Side-chain changes in a minibinder against a bacterial response regulator

The target is a two-component system response regulator from a Gammaproteobacteria bacterium.

Target sequence: MPRIAIVDDSLFLANKIKNYLETQGHEIVGIADDGITGFELYKTASPDLITLDITMPNRDGFECLKDILVFNPDANVIVISAIDEQAVIVDCINKGAKGFIEKPLQLKSEVFCQDFNQTVNDALE

Starting binder sequence: NAREAEKERIRRKIRLEIEVSAEDIAEQEEELEAIDEMPGEEGAAERKALLEADLANFIRGQPRIIQRLEERLAALQ

Folding the sequences together gives this model.
Amino acid sequence: MPRIAIVDDSLFLANKIKNYLETQGHEIVGIADDGITGFELYKTASPDLITLDITMPNRDGFECLKDILVFNPDANVIVISAIDEQAVIVDCINKGAKGFIEKPLQLKSEVFCQDFNQTVNDALE
Amino acid sequence: NAREAEKERIRRKIRLEIEVSAEDIAEQEEELEAIDEMPGEEGAAERKALLEADLANFIRGQPRIIQRLEERLAALQ
Repeated sequence: MPRIAIVDDSLFLANKIKNYLETQGHEIVGIADDGITGFELYKTASPDLITLDITMPNRDGFECLKDILVFNPDANVIVISAIDEQAVIVDCINKGAKGFIEKPLQLKSEVFCQDFNQTVNDALE
Repeated sequence: NAREAEKERIRRKIRLEIEVSAEDIAEQEEELEAIDEMPGEEGAAERKALLEADLANFIRGQPRIIQRLEERLAALQ
């Protein structure tokens, strides 16, 4: 059972992500609400994958992405973000993120969920 | 043309952001109401305060996302 950590400054959205991923057979091993606690969670829980919101205030998400990938270049990081400019997406992938999911989280849409599942499963391969 | 297509994509994203965040806010308000129905539960006051702060943060974030999209739309004129 893949072990997943979640970083998002919205507890509500973090729990929506958690509940959805649990229905897909994943175990959620922790939730963090900023980039500092997100990096600590990565180190202490050693998850198979971490989802990371880069739209958190003060660029915390970008710094957290960097910290995780410097610590473990093979880390499976999926970025989840309301920022969808192509340059931002490309930058995250070039830094080593394994995928990108656009907000808002349309968890009632089959197409969105299929893409979310595929993105997570591809990163875990 | 490509510029008009991008403007319409951004307008659609603005509508979607408004619709989904309104649903998310309503769900959070329902959670808060459920706590009010059971005020004697251990930890209820602390849980309510946490959820109220979380909702306030969620609401504060939405205008920034929409403002960025509107600025992108205006730049395309």

All structures and binding outcomes here are computed predictions, and none comes from an experiment.

The first mutant is E29->R/L50->I. In the binder, E29 on helix 1 has no steady contact with the target, while L50 on helix 2 rests against target L11. With these mutations, the binder ends up with better predicted binding. R29 makes no steady contact either, and I50 only grazes target L11, so the contacts do not explain the gain. This mutant becomes the parent sequence, the best design so far and the base for further mutations.

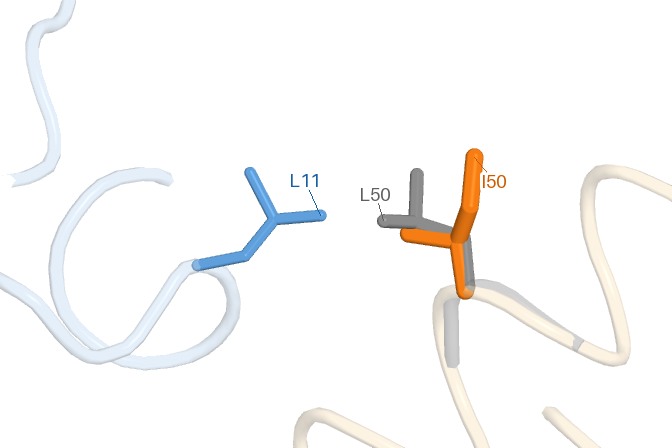
Binder L50->I beside target L11, with the old side chain in gray, the new one in orange and the target in blue. Here and below, any dashes link polar atoms that lie close in one sampled model; only those that persist from model to model count as bonds in the text.

Next comes E23->I/D54->E/R68->I. Binder E23 brushes target K108, and binder R68 lies against target I83 and forms a salt bridge with E85. Binder D54 touches target L11 and hydrogen-bonds to the backbone of L11 and F12. Once these mutations are introduced, the modelled interaction weakens sharply. The binder can no longer be placed reliably. Glutamate may be too long for the backbone bonds that aspartate makes, but losing the arginine could also matter.

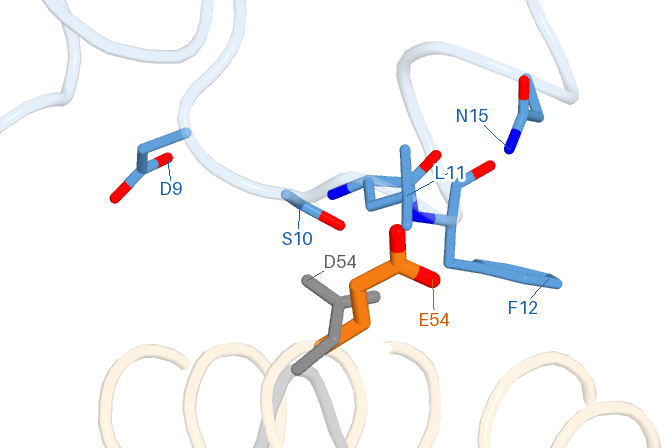
Binder D54->E, overlaid on the parent pose near target L11, F12 and N15.

In Q28->R/N57->L/R72->H, the binder gives up Q28, which leans on target F12, N57, which grazes target D9, and R72, which forms salt bridges with target D84 and E85. According to the prediction, this mutant binds far worse than the parent sequence. No dependable pose emerges. Histidine is short and mostly neutral, so it probably cannot replace arginine beside two acids, though its effect is not isolated.

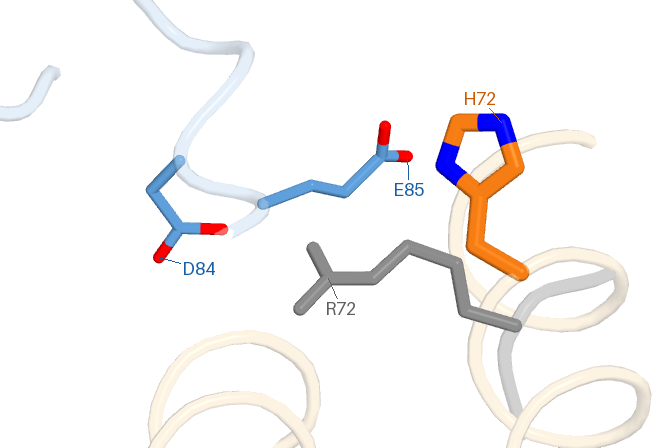
Binder R72->H, overlaid on the parent pose beside target D84 and E85.

E17->D/R72->F replaces the same arginine, along with binder E17, which lightly touches target K103 and P104. As for this pair, the binder ends up binding much worse in the model. Its position on the target is uncertain. Phenylalanine cannot form salt bridges, which again suggests that the target's acidic patch needs a positive partner.

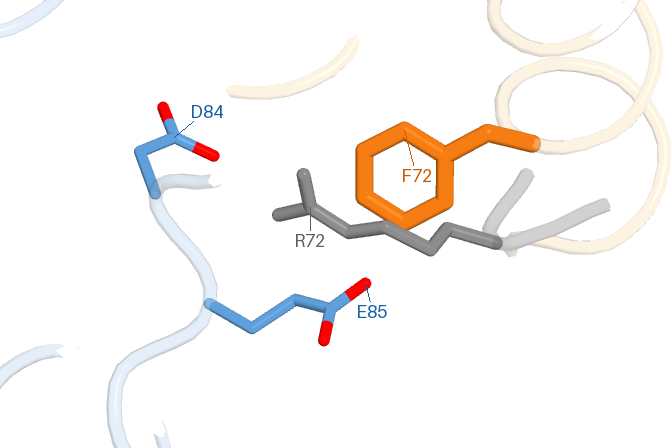
Binder R72->F, overlaid on the parent pose beside target D84 and E85.

E27->R/D54->P/N57->Q alters binder E27, which sits against target F12, together with the backbone-binding D54 and its neighbor N57, near target D9. Once these changes are made, the predicted interaction weakens greatly. There is no trustworthy pose to inspect. Proline cannot reproduce the aspartate's hydrogen bonds and may distort helix 2, although the other mutations may share the blame.

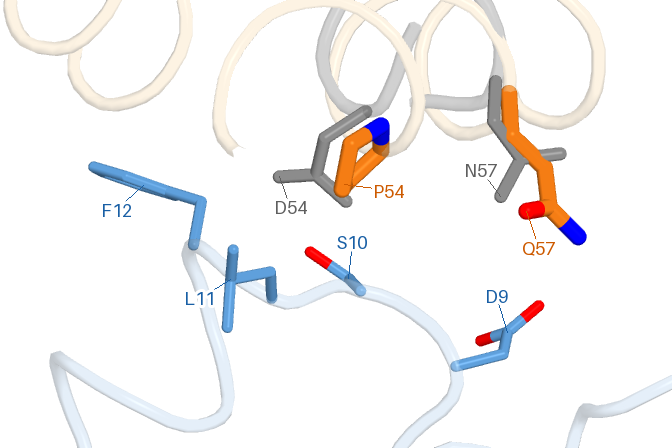
Binder D54->P/N57->Q, overlaid on the parent pose near target D9, S10, L11 and F12.

R9->S/K13->R/L16->Y turns to the early part of helix 1. Binder R9 and K13 both form salt bridges with target D84, and K13 also reaches target E102 and the K103 backbone. Binder L16 nestles against target P104 and Q106. The prediction has this mutant binding far worse than the parent sequence, with no clear pose. A lost charge and crowding by larger side chains are both plausible causes.

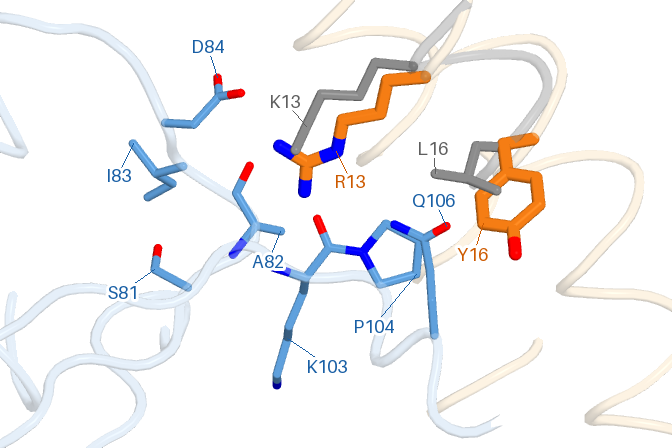
Binder K13->R/L16->Y, overlaid on the parent pose near target D84, K103, P104 and Q106.

R9->L/D24->Y replaces binder R9, the partner of target D84, and binder D24, which touches target F12 and pairs with target K16. With both changes, the binder ends up with much poorer predicted binding. The model cannot place it with confidence. Neither new side chain is charged, so the loss of salt bridges is a likely reason.

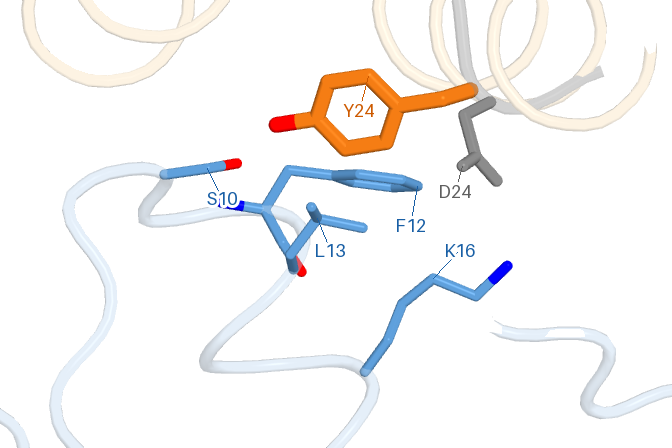
Binder D24->Y, overlaid on the parent pose near target F12, L13 and K16.

Now consider N1->S/E17->W/E33->R. Binder N1 and E33 have no steady target contact, and E17 only skims target K103 and P104. Once these mutations are introduced, the computed interaction strengthens. Binder W17 lies against target A82, K103 and P104, while S1 and R33 remain unengaged. The broad ring probably covers nonpolar surface that glutamate could not, although it is not tested alone. All three mutations pass into the parent sequence.

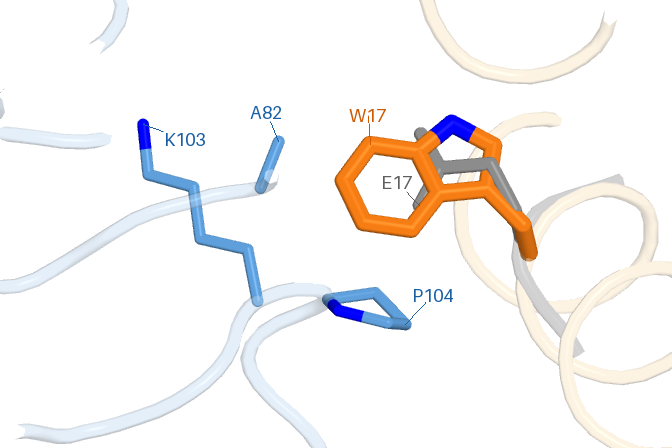
Binder E17->W with target A82, K103 and P104.

K13->M/D54->E changes the binder lysine that ties together target D84, E102 and K103, and the aspartate that holds the backbone of target L11 and F12. According to the prediction, this mutant binds worse than the parent sequence. Binder M13 has no steady contact. Binder E54 touches target L11 and F12 and hydrogen-bonds to N15, but the backbone bonds are gone. Other contacts rearrange, including a new salt bridge from binder E27 to target K108, apparently without making up the loss.

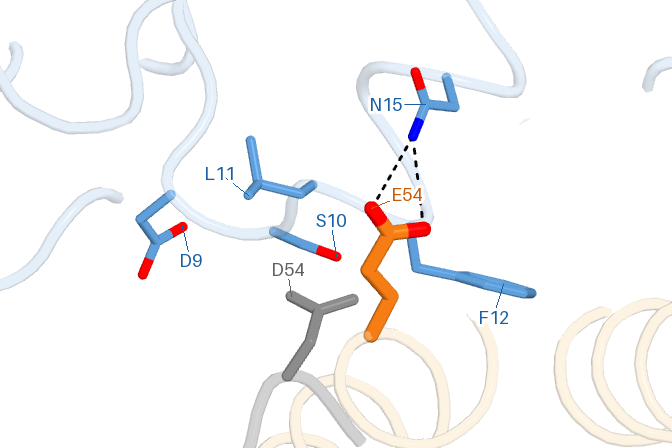
Binder D54->E with target D9, S10, L11, F12 and N15.

K13->Q/L16->K/F58->Y varies that lysine again, plus binder L16, against target P104 and Q106, and binder F58, against target L13. As for this set, the binder ends up with weaker modelled binding. Its new K16 and Y58 keep the same neighbors, and Q13 still bonds to the target K103 backbone, but the salt bridges disappear, as does binder R68's contact with target I83. This suggests that position 13 needs charge as well as a hydrogen-bond donor.

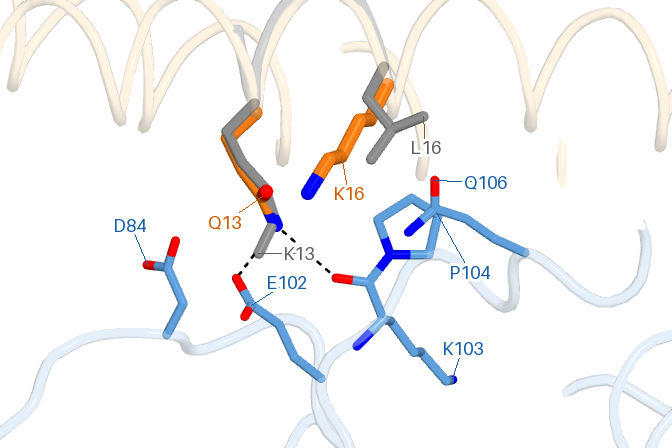
Binder K13->Q/L16->K with target D84, E102, K103, P104 and Q106.

In I10->L/E31->Q/G61->D, binder I10 and G61 start without steady target contacts, and E31 just reaches target F12. Once the three are introduced, the predicted interaction strengthens. The contacts do not show why. Binder L10 stays unengaged, Q31 still grazes target F12, and D61 sits near the like charge of target D9. Binder E27 also loses a salt bridge to target K16, and binder R68 leaves target I83. This mutant becomes the parent sequence.

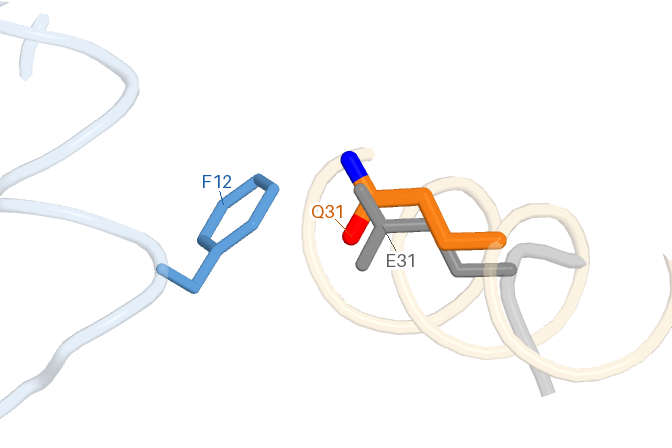
Binder E31->Q beside target F12.

D54->Y/R72->Y replaces binder D54, on the backbone of target L11 and F12, and binder R72, which now pairs with target D84 and rests on E85. This mutant is predicted to bind far worse than the parent sequence. The pose shifts, leaving binder Y54 without a steady partner and Y72 against target Q86. Helix 2 has probably lost its polar anchors.

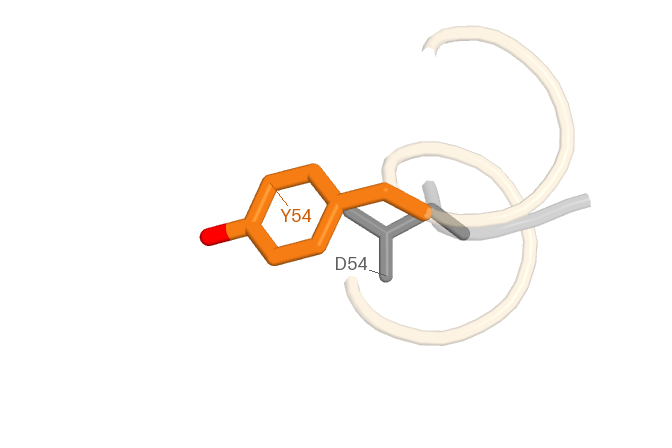
Binder D54->Y, with the old binder overlaid on the new pose and no target residue close enough to draw.

I18->E/L32->I/E37->A changes helix 1 residues with no lasting target contact. With these mutations, the binder ends up binding about as well as before in the model. The new side chains are equally unengaged, which likely explains the result, and the parent sequence is kept.

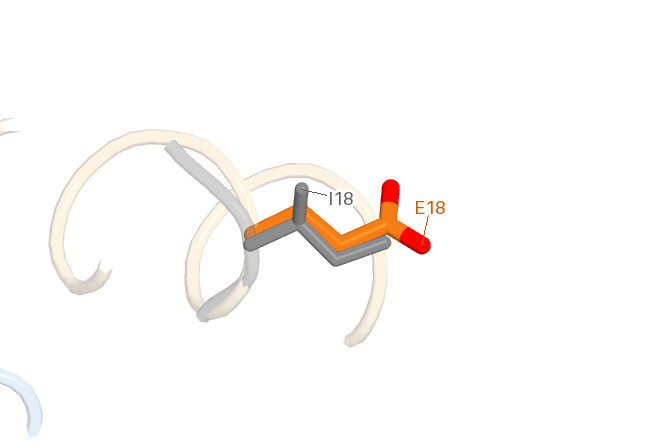
Binder I18->E, with no target residue close enough to draw.

L16->F/Q31->M/R72->S revisits binder L16, on target P104 and Q106, binder Q31, near target F12, and binder R72, at target D84 and E85. Once these are introduced, the computed interaction weakens. Binder M31 settles against target F12, but F16 loses target P104, and S72 only brushes target E85. The missing salt bridge and proline contact probably outweigh the added packing.

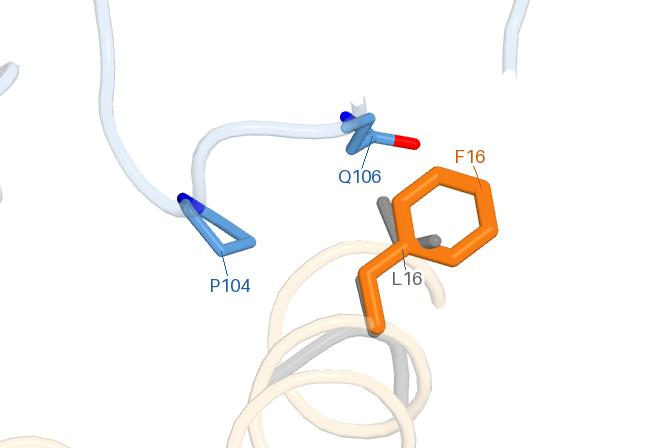
Binder L16->F with target P104 and Q106.

A2->E/I18->E/E71->R alters charges at binder positions without steady target contact. According to the prediction, this mutant binds much like the parent sequence, which stays in place. The new residues find no partners. Binder K13 loses its bond to the target K103 backbone and binder R72 comes off target E85, apparently at little cost.

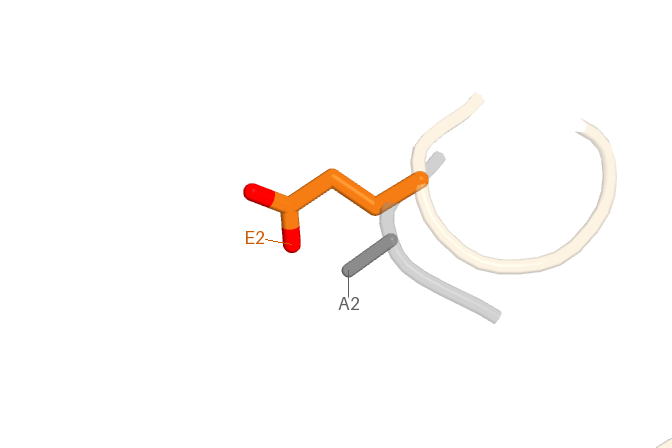
Binder A2->E, with no target residue close enough to draw.

L32->I/R64->E changes a residue on each binder helix, neither in steady contact with the target. As for this pair, predicted binding ends up about the same. Neither replacement engages the target, probably the reason so little changes, and neither is carried forward.

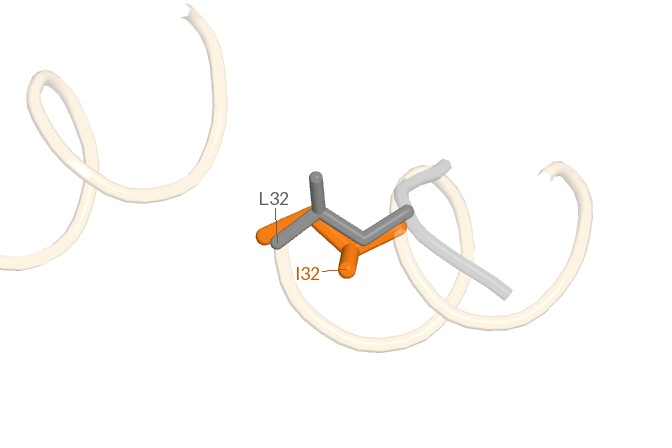
Binder L32->I, with no target residue close enough to draw.

The best design overall carries N1->S/I10->L/E17->W/E29->R/E31->Q/E33->R/L50->I/G61->D. It is predicted to bind far better than the starting binder, with a confidently modelled interface.

Final binder sequence: SAREAEKERLRRKIRLWIEVSAEDIAEQREQLRAIDEMPGEEGAAERKAILEADLANFIRDQPRIIQRLEERLAALQ

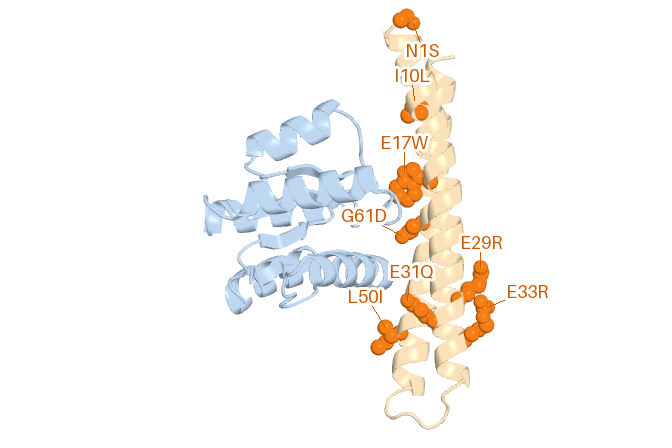
The final complex, with the target in pale blue, the binder in pale orange and side chains that differ from the start as orange spheres.

The predictions favor a binder that meets the target's acidic patch at D84, E85 and E102 with the positive side chains R9, K13 and R72. They also favor a short aspartate at binder position 54 for the backbone of target L11 and F12, and an acid at position 24 facing target K16. For packing, they favor a large aromatic at binder position 17 over target A82, K103 and P104, with leucine beside it at 16. The best design also keeps binder V20 on target P104, F58 on target L13, I65 on target A82, and E27 and Q28 around target F12.

The changes to avoid are removing the charges at binder positions 9, 13, 24 and 72, putting a longer side chain or proline at 54, and placing an aromatic ring at 16. Each was tried alongside other mutations, so these are inferences. Positions away from the interface, such as 18, 32 and 64, appear to accept substitutions with little change in predicted binding.